The target was subunit F of the V-type ATP synthase from Micrarchaeota archaeon, possibly a single domain of it. The subunit belongs to the central stalk of this family of rotary enzymes. The binder was an antibody Fv, a heavy and a light variable domain, numbered sequentially along each chain.

No binding was measured here: every structure was modelled, and every verdict on binding is a computed prediction.

Target sequence: MRIGVLGKKDFCIGFYVAGIPDVYIVDTNEEFNQKLKEMLSDDTMGVIFLDERFTIDRAVHKFYLNKSKAIIVYLNEIDQIKKELKDALGIEVLK

Starting design: VH: EVQLVQSGAEVKKPGASVKVSCKASGYTSDYDPAHWVRQAPGQGLEWMGRIYPLSGKTNYAQKFQGRVTMTRDTSISTAYMELSRLRSDDTAVYYCARGFLEYWGQGTLVTVSS VL: QSVLTQPPSVSEAPRQRVTISCSGSSSIIGKASIHWYQQLPGKAPKLLIYYNDEREAGVSDRFSGSKSGTSASLAISGLQSEDEADYYCAAWLLKEQVWVFGGGTKLTVL

Computed backbone of the complex, before any changes:
Amino acid sequence: MRIGVLGKKDFCIGFYVAGIPDVYIVDTNEEFNQKLKEMLSDDTMGVIFLDERFTIDRAVHKFYLNKSKAIIVYLNEIDQIKKELKDALGIEVLK
Amino acid sequence: EVQLVQSGAEVKKPGASVKVSCKASGYTSDYDPAHWVRQAPGQGLEWMGRIYPLSGKTNYAQKFQGRVTMTRDTSISTAYMELSRLRSDDTAVYYCARGFLEYWGQGTLVTVSS
Amino acid sequence: QSVLTQPPSVSEAPRQRVTISCSGSSSIIGKASIHWYQQLPGKAPKLLIYYNDEREAGVSDRFSGSKSGTSASLAISGLQSEDEADYYCAAWLLKEQVWVFGGGTKLTVL
Repeated sequence: MRIGVLGKKDFCIGFYVAGIPDVYIVDTNEEFNQKLKEMLSDDTMGVIFLDERFTIDRAVHKFYLNKSKAIIVYLNEIDQIKKELKDALGIEVLK
Repeated sequence: EVQLVQSGAEVKKPGASVKVSCKASGYTSDYDPAHWVRQAPGQGLEWMGRIYPLSGKTNYAQKFQGRVTMTRDTSISTAYMELSRLRSDDTAVYYCARGFLEYWGQGTLVTVSS
Repeated sequence: QSVLTQPPSVSEAPRQRVTISCSGSSSIIGKASIHWYQQLPGKAPKLLIYYNDEREAGVSDRFSGSKSGTSASLAISGLQSEDEADYYCAAWLLKEQVWVFGGGTKLTVL
């Protein structure tokens, strides 16, 4: 299971410096949504941290609603997601 | 309804170039990437590359690097694929597709013969 | 090299079930989700199954996908003559930033 990061450069660099190397830098909402589909097409992806400056398009919902796919999370939701991961799967997610 | 309408069939001689267009209409976002996939007669599908319309960024399959150029005109929702230095084994149907390959054009037959 | 492999053809009688396989290296099948396309004669490919087992809208529930280990499968039950087509598996290779397709499987309904 891998941790991915998707967002602008400054968002991604913070995770990279913290030791999470799977970062994907995008500049537009178009690029964001297409990269998200690509990352969700990797079955080893467990969690994807999303830059809150971007929104998920409705068309992307059909690519991530499968229960076996990665959990996508904005940082402002991280406490709730950490709780859900621990409760459901026993996974401790780093801050 | 998403529709991708491609330009008509082309007959070319070896050494020439061909430029195929793909116009999107309906719900398709002009911002979704446009892909090009070709299929030689009786053969399988071969991904050639893609272009992001807003930025103009491209990713080309290694096989076509140096011969393919993908461009777009966002004002008319149209993507283009140009293949240069054509040879007989470039004879194929060339498809455009959008997004994550959900939507496909009707295909454009390009015949390369002397 | 890292190519998705499909049988060139499969055949089965009407109303029966057929399975089309898609195999590759563990670095591809073990990581990448597999998507399936149907190409009717003379037509463009049409998305059937995405993300291993999700059926596209409007696709009959006679079509199903699965992935296990180093192999993915498309299953078609209740075979009809309209199912005669070429079927392709596909994957997006995240690191390499490319789409790859299997060689295709021609389905004949006897």

The site centred on a helix carrying the target's Glu30, Glu31, Gln34, Lys35, Lys37, Glu38 and Ser41. Around it lay a loop with Asp42, Asp43 and Thr44, the strand residue Tyr24, and a second helix with Phe63, Tyr64 and Lys67. It was a strongly charged surface, with acids and lysines interleaved and a few greasy or aromatic patches between them.

In the starting model, the heavy chain covered the Glu30 to Glu38 face. Heavy Arg50 formed a salt bridge with Glu38, heavy Lys57 one with Glu31, and heavy Glu102 one with Lys37, while heavy Tyr52 and Phe100 packed against the helix. The light chain held the Ser41 to Thr44 end, largely through Lys31, Ser33, Tyr51 and Leu94.

## Candidate 1: heavy Arg50Glu/Tyr52Phe/Leu54Trp

If heavy Arg50Glu/Tyr52Phe/Leu54Trp was made, the binder was predicted to bind the target far worse. All three positions are in CDR-H2. Arg50 had paired with the target's Glu38, Tyr52 had packed on Glu30, Glu31 and Gln34, and Leu54 had rested on Glu30. The model could not place the new side chains reliably. Glutamate at 50 probably hurt, since it reversed the charge facing Glu38, but the three substitutions were not separated. The starting design was kept.

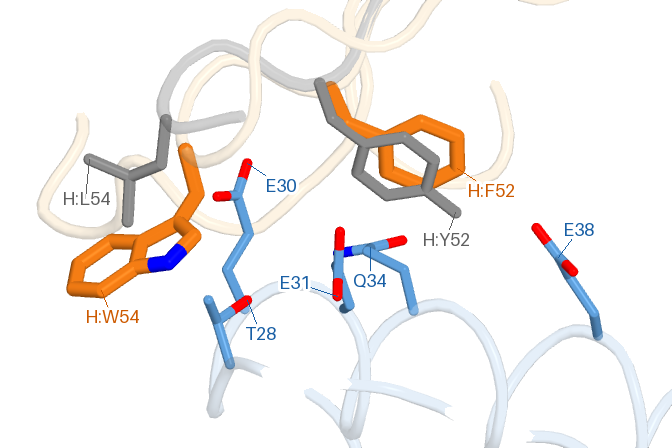
Close-up of heavy Tyr52Phe and Leu54Trp laid onto the earlier design's pose, with the old side chains gray, the new ones orange, and the target's Glu30, Glu31, Gln34 and neighbouring residues blue. Dashes in these pictures mark polar contacts in a single prediction; some don't hold up in repeat predictions, and the text doesn't count them.

## Candidate 2: heavy Tyr52Phe/Phe100Ala, light Tyr51Trp

With heavy Tyr52Phe/Phe100Ala and light Tyr51Trp swapped in, the binder was expected to end up far weaker. Heavy Phe100, in CDR-H3, had packed on the target's Lys37, Glu38 and Ser41. Light Tyr51, in CDR-L2, had hydrogen-bonded through its side chain to the backbone of Lys37 and packed on Leu40, Ser41 and Phe63. No trustworthy placement emerged for the replacements. Cutting Phe100 back to alanine removed a large packing surface, a plausible contributor, though not an isolated one. The starting design stayed in place.

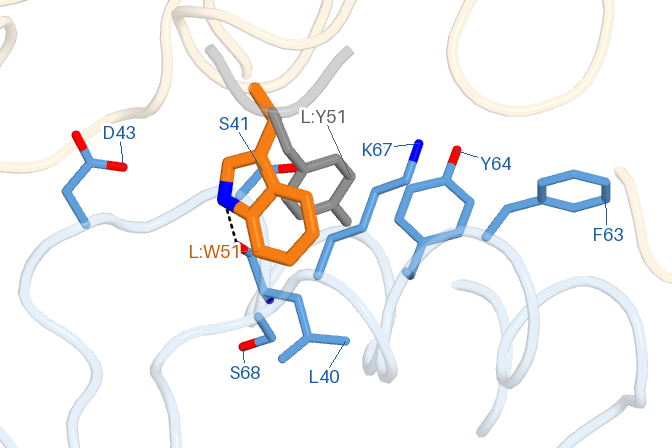
Close-up of light Tyr51Trp, with the target's Leu40, Ser41, Phe63, Tyr64 and nearby residues.

## Candidate 3: heavy Asp30Thr

Change: heavy Asp30Thr. Predicted effect on the binder's hold on the target: neither tighter nor looser, to within a small margin. This CDR-H1 residue made no lasting contact with the target either as aspartate or as threonine. Neighbouring heavy Tyr31 lost its packing on Glu30 in the new model, yet the prediction hardly moved. Position 30 was probably too far from the target for its side chain to matter much. The substitution was not carried forward.

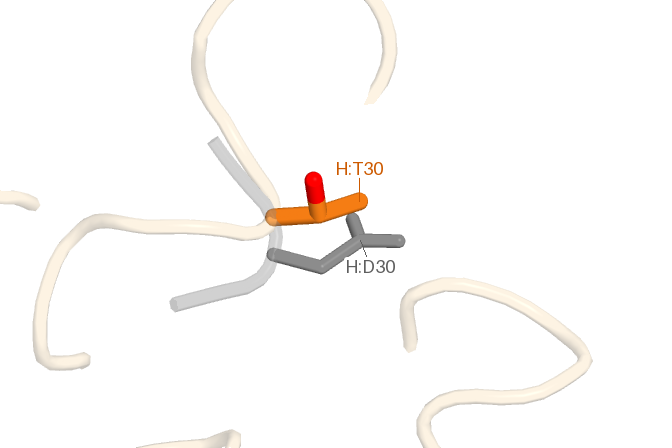
Close-up of heavy Asp30Thr, where no target residue is close enough to be drawn.

## Candidate 4: heavy Pro53Val, light Tyr51Phe/Leu94Phe

For heavy Pro53Val with light Tyr51Phe/Leu94Phe, there was reason to expect much weaker binding to the target, according to the prediction. Heavy Pro53, in CDR-H2, had only grazed Glu30. Light Leu94, in CDR-L3, had packed into a pocket formed by the target's Tyr24, Glu38, Met39 and Asp42. Light Tyr51Phe took away the hydroxyl and with it the means to hydrogen-bond to Lys37's backbone, which may have contributed. The new side chains had no dependable positions, so the loss could not be assigned. The best design so far was still the starting one.

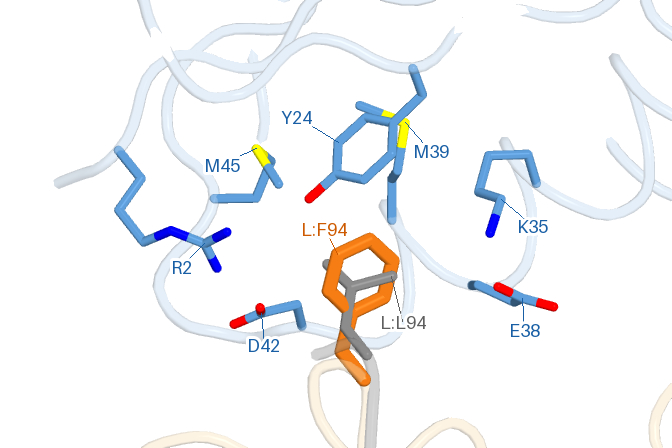
Close-up of light Leu94Phe, with the target's Tyr24, Glu38, Met39, Asp42 and surrounding residues.

## Candidate 5: heavy Phe100Gln, light Ala32Tyr/Tyr51Thr

Binding was evaluated computationally for heavy Phe100Gln with light Ala32Tyr/Tyr51Thr, a combination predicted to hurt it badly. Two aromatic side chains that had packed on the target, heavy Phe100 and light Tyr51, became smaller or more polar. Light Ala32, in CDR-L1, had lain at the edge of contact with Ser41 and Asp43, and tyrosine there was much bulkier. Lost aromatic packing is a reasonable suspicion, but the modelled contacts were too uncertain to confirm it or to single out one substitution. Nothing was carried forward.

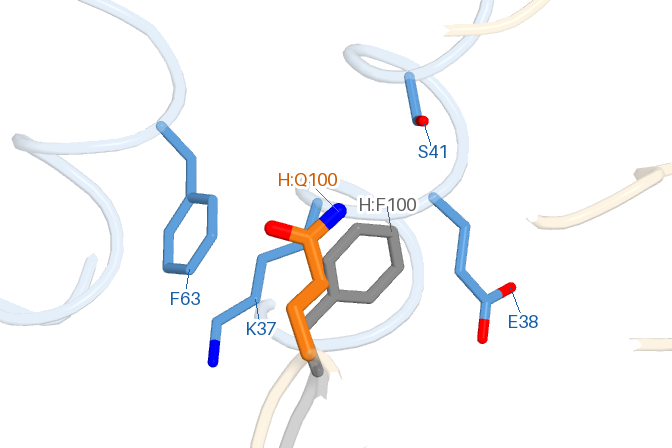
Close-up of heavy Phe100Gln laid onto the earlier design's pose, with the target's Lys37, Glu38, Ser41 and Phe63.

## Candidate 6: heavy Leu54Asp

If heavy Leu54Asp was made, the binder was predicted to bind the target better. In CDR-H2, Leu54 had packed on the target's Glu30. Aspartate gave up that packing and put a second negative charge near the same glutamate, which on charge alone should have been unfavourable. The contacts therefore did not explain the gain. With no other substitution present, the predicted improvement did belong to this one, and heavy Asp54 was carried into the best design so far.

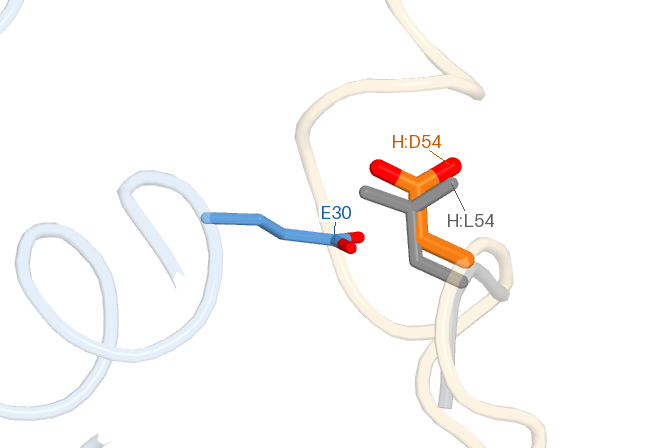
Close-up of heavy Leu54Asp beside the target's Glu30.

## Candidate 7: heavy Asp30Lys/Pro33Gln, light Leu94His

With heavy Asp30Lys/Pro33Gln and light Leu94His swapped in, the binder was modelled as far weaker. Heavy Asp30 had no firm contact to lose, but heavy Pro33, in CDR-H1, had packed on the target's Gln34, and light Leu94 had packed on Tyr24, Glu38, Met39 and Asp42. Histidine is more polar than leucine and may have suited that packing role poorly. This remained a guess, because the three were tested together and their new positions were unclear. The design with heavy Asp54 remained the best so far.

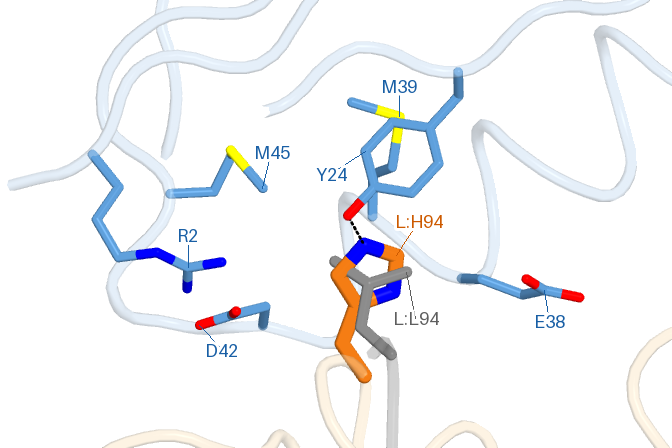
Close-up of light Leu94His, with the target's Tyr24, Glu38, Met39, Asp42 and nearby residues.

## Candidate 8: heavy Asp54Ser

Change: heavy Asp54Ser. Predicted effect on the binder's hold on the target: far looser. Serine kept a polar side chain but lost the negative charge, and it made only marginal contact with Glu30. Removing a like charge from beside a glutamate would usually be expected to help, so the visible contacts again failed to account for the result. The aspartate evidently mattered to the prediction for a reason this pose did not show. Heavy Asp54 was retained.

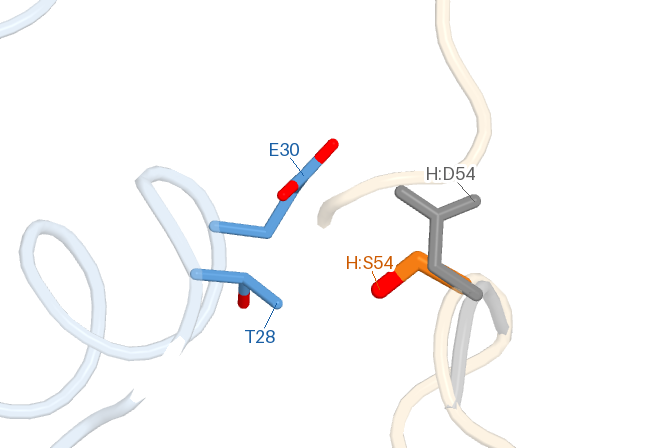
Close-up of heavy Asp54Ser, with the target's Thr28 and Glu30.

## Candidate 9: light Glu54Gln

For light Glu54Gln, there was reason to expect binding to the target to be neither stronger nor weaker, the prediction being about level. In the best design so far, this CDR-L2 glutamate had no stable partner on the target. Glutamine packed on the target's Asn66, a new contact that brought no clear predicted benefit. With no steady charge pairing in place, losing the charge probably cost little. Glutamate was kept.

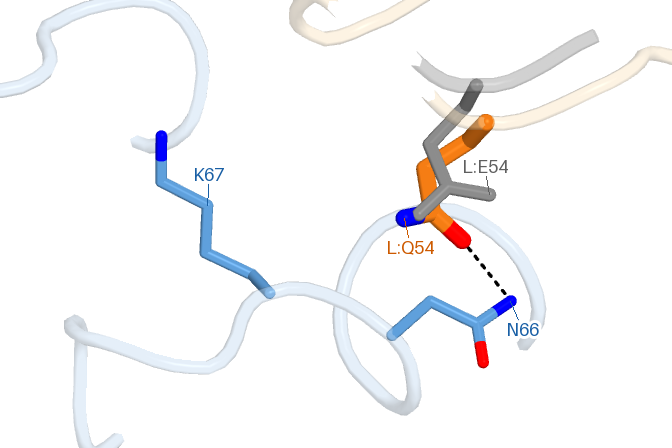
Close-up of light Glu54Gln, with the target's Asn66 and Lys67.

## Candidate 10: light Gly30Glu/Glu54Gln/Trp99Glu

Binding was evaluated computationally for light Gly30Glu/Glu54Gln/Trp99Glu, and the set was predicted to hurt it severely. Gly30, in CDR-L1, had only brushed the target's Thr44, while Glu54 and Trp99, the latter in CDR-L3, had no lasting target contact. Light Glu54Gln had been neutral alone, so suspicion fell on the two new glutamates or on the combination. Either added negative charge may have been poorly tolerated, but the model offered no secure contacts to decide. The best design so far was unchanged.

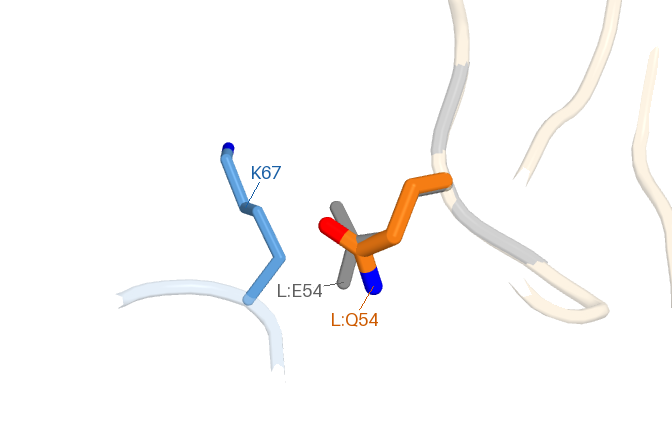
Close-up of light Glu54Gln laid onto the earlier design's pose, with the target's Lys67.

## Candidate 11: heavy Phe100Tyr, light Ser33Asp/Glu54Ser

If heavy Phe100Tyr and light Ser33Asp/Glu54Ser were made, the binder was predicted to bind the target far worse. Light Ser33, in CDR-L1, had been a busy contact: it hydrogen-bonded to the target's Ser41 and Asp43 and packed on Ser41. Aspartate there would have brought a negative charge towards Asp43, a likely source of repulsion. Heavy Phe100Tyr also altered a packing residue, by adding a hydroxyl. None of the new side chains was placed with confidence, and their effects could not be separated. All three original residues stayed.

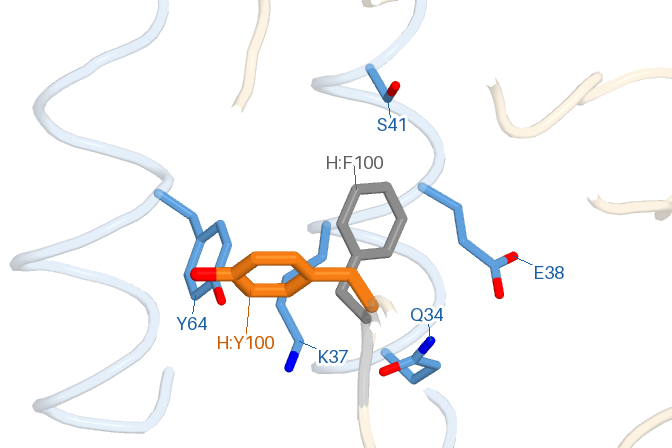
Close-up of heavy Phe100Tyr laid onto the earlier design's pose, with the target's Gln34, Lys37, Glu38, Ser41 and Tyr64.

## Candidate 12: light Gly30Arg

With light Gly30Arg swapped in, the binder was predicted to end up binding much like the best design so far. Glycine had been at the fringe of contact with the target's Thr44. Arginine reached only the fringe of Asp43 and Thr44, without a salt bridge to the aspartate. An opposite charge nearby probably gained little because no firm pairing formed. The glycine was kept.

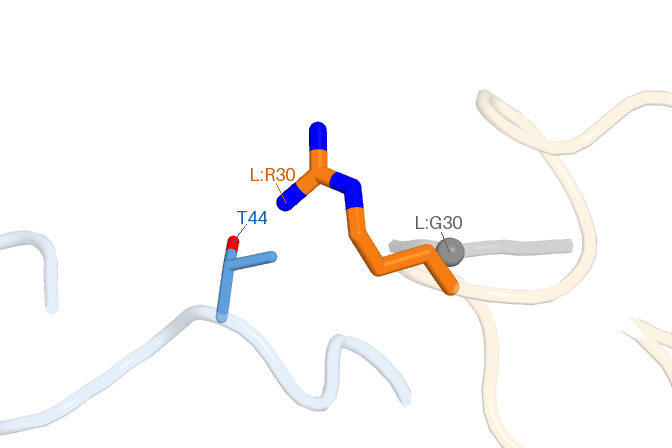
Close-up of light Gly30Arg beside the target's Thr44.

## Candidate 13: heavy Tyr52Gln

Change: heavy Tyr52Gln. Predicted effect on the binder's hold on the target: looser. Tyr52 had packed across the target's Glu30, Glu31 and Gln34, whereas glutamine kept only a slight touch on Gln34. Heavy Asp54 also came near Glu31, adding a like-charge approach. The loss of the broad aromatic ring was the likeliest cause, and here the substitution stood alone. Heavy Tyr52 was retained.

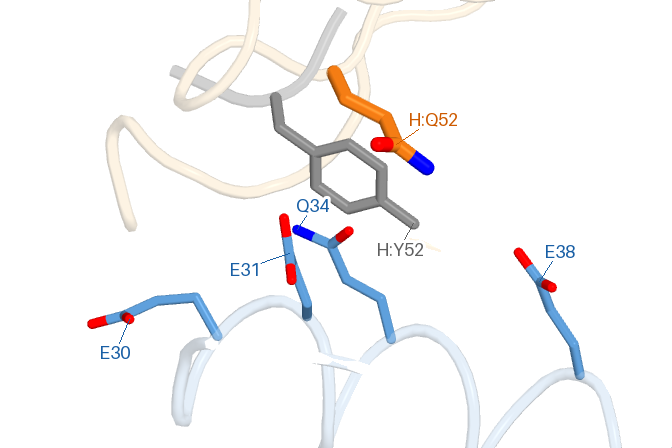
Close-up of heavy Tyr52Gln, with the target's Glu30, Glu31, Gln34 and Glu38.

## Candidate 14: light Tyr51Phe

For light Tyr51Phe, there was reason to expect much weaker binding to the target, as the prediction fell sharply. Tyrosine's side chain had hydrogen-bonded to the backbone of Lys37 while its ring packed on Leu40 and Ser41. Phenylalanine kept the ring but not the hydroxyl, so the lost hydrogen bond was the natural suspect, although the new pose was too unsure to verify it. Tested alone, this substitution was enough to cause the predicted drop. Tyrosine stayed.

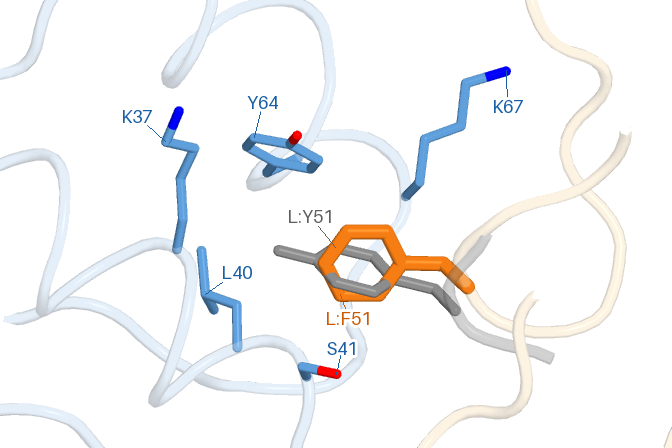
Close-up of light Tyr51Phe, with the target's Lys37, Leu40, Ser41, Tyr64 and Lys67.

## Candidate 15: heavy Asp30Thr/Pro53Phe, light Gln97Asp

Binding was evaluated computationally for heavy Asp30Thr/Pro53Phe with light Gln97Asp, a set predicted to help it. Heavy Phe53 formed a backbone hydrogen bond to Glu30, where proline had barely made contact. Light Asp97, in CDR-L3, formed a salt bridge with the target's Lys35, though it also sat near Glu38. Heavy Thr30 only skimmed Asp57. Elsewhere, heavy Asp54 gained a hydrogen bond to Thr28 and heavy Pro33 packed on Glu30. The new opposite-charge pairing with Lys35 probably helped, but the gain belonged to the set. All three substitutions were carried forward.

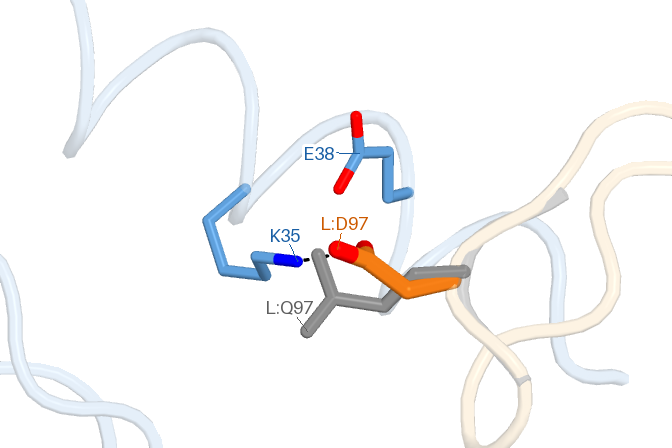
Close-up of light Gln97Asp, with the target's Lys35 and Glu38.

## Candidate 16: heavy Phe53Tyr

If heavy Phe53Tyr was made, the binder was predicted to bind the target about equally well. Both residues made the same backbone hydrogen bond to Glu30, and the added hydroxyl found no new partner. That shared contact probably explains why the two were so alike. Phenylalanine was kept.

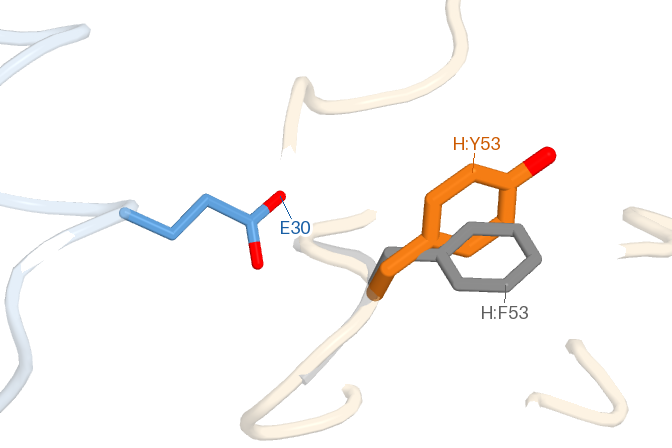
Close-up of heavy Phe53Tyr beside the target's Glu30.

## Candidate 17: heavy Tyr52Phe/Asp54Val/Glu102Trp

With heavy Tyr52Phe/Asp54Val/Glu102Trp swapped in, the binder was predicted to end up far weaker. Phe52 kept the packing on Glu30, Glu31 and Gln34. Val54 kept a backbone hydrogen bond to Glu30 but lost the contacts with Thr28. In CDR-H3, Trp102 gave up Glu102's salt bridge with Lys37 and hydrogen bond to Tyr64, and packed on Phe63 instead. Heavy Lys57 also lost its salt bridge with Asp27. A new light Lys95 salt bridge with Asp22 did not offset the decline. Fewer charge pairings probably contributed, though no single substitution could be blamed. The previous best was kept.

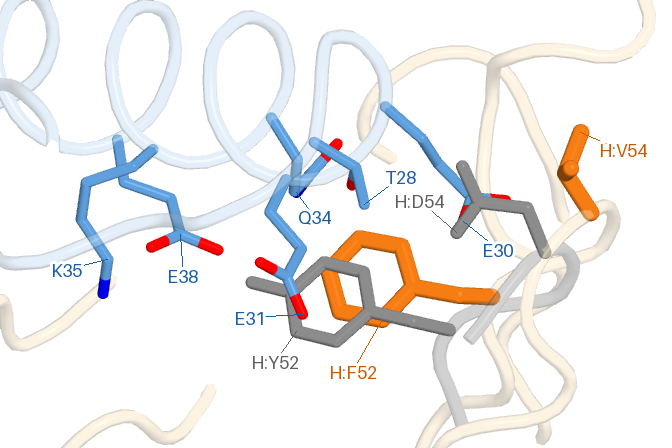
Close-up of heavy Tyr52Phe and Asp54Val, with the target's Thr28, Glu30, Glu31, Gln34 and neighbouring residues.

## The final design

The best design overall was Candidate 15, which carried heavy Asp30Thr/Pro53Phe/Leu54Asp and light Gln97Asp relative to the start. It was predicted to bind far better than the starting design.

Final design: VH: EVQLVQSGAEVKKPGASVKVSCKASGYTSTYDPAHWVRQAPGQGLEWMGRIYFDSGKTNYAQKFQGRVTMTRDTSISTAYMELSRLRSDDTAVYYCARGFLEYWGQGTLVTVSS VL: QSVLTQPPSVSEAPRQRVTISCSGSSSIIGKASIHWYQQLPGKAPKLLIYYNDEREAGVSDRFSGSKSGTSASLAISGLQSEDEADYYCAAWLLKEDVWVFGGGTKLTVL

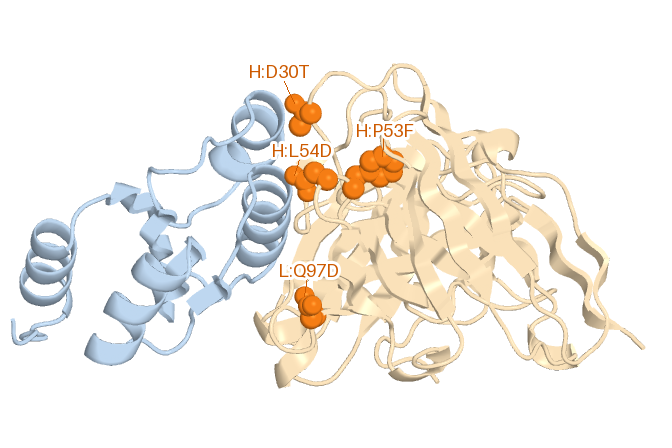
The whole final complex, with the target pale blue, the binder pale orange, and the side chains that differ from the start shown as orange spheres.

## What this target wants from a binder

The predictions favored matching the site's mixed charges while keeping aromatic side chains on its helices. The clearest position was light 51: tyrosine was wanted, and losing its hydroxyl alone was costly. Heavy 52 favored a broad aromatic ring over glutamine. Phenylalanine there appeared only in failing combinations, so its own effect is unknown.

Heavy 54 favored aspartate over both leucine and serine in single tests. Its later contacts with Thr28 offer a partial rationale, but its nearness to Glu30 leaves the preference not fully explained. At heavy 53, phenylalanine and tyrosine were interchangeable. The step from proline was tested only alongside other changes, as was light Asp97, whose pairing with Lys35 makes chemical sense.

Heavy Phe100 and light Leu94 packed on the target, and every set that replaced either was predicted to fail. Keeping them is prudent, not proven. The same caution applies to heavy Arg50 and Glu102, whose salt bridges with Glu38 and Lys37 suit those partners, and to light Ser33 near Asp43.

Heavy 30, light 30 and light 54 tolerated threonine, arginine and glutamine respectively, with little predicted change, so they offer freedom more than gain. The things to avoid are stripping aromatic packing from the helix, reversing charges that already pair, and adding acids near Asp43 without a basic partner. The last two rest on combined substitutions, and are best checked one at a time.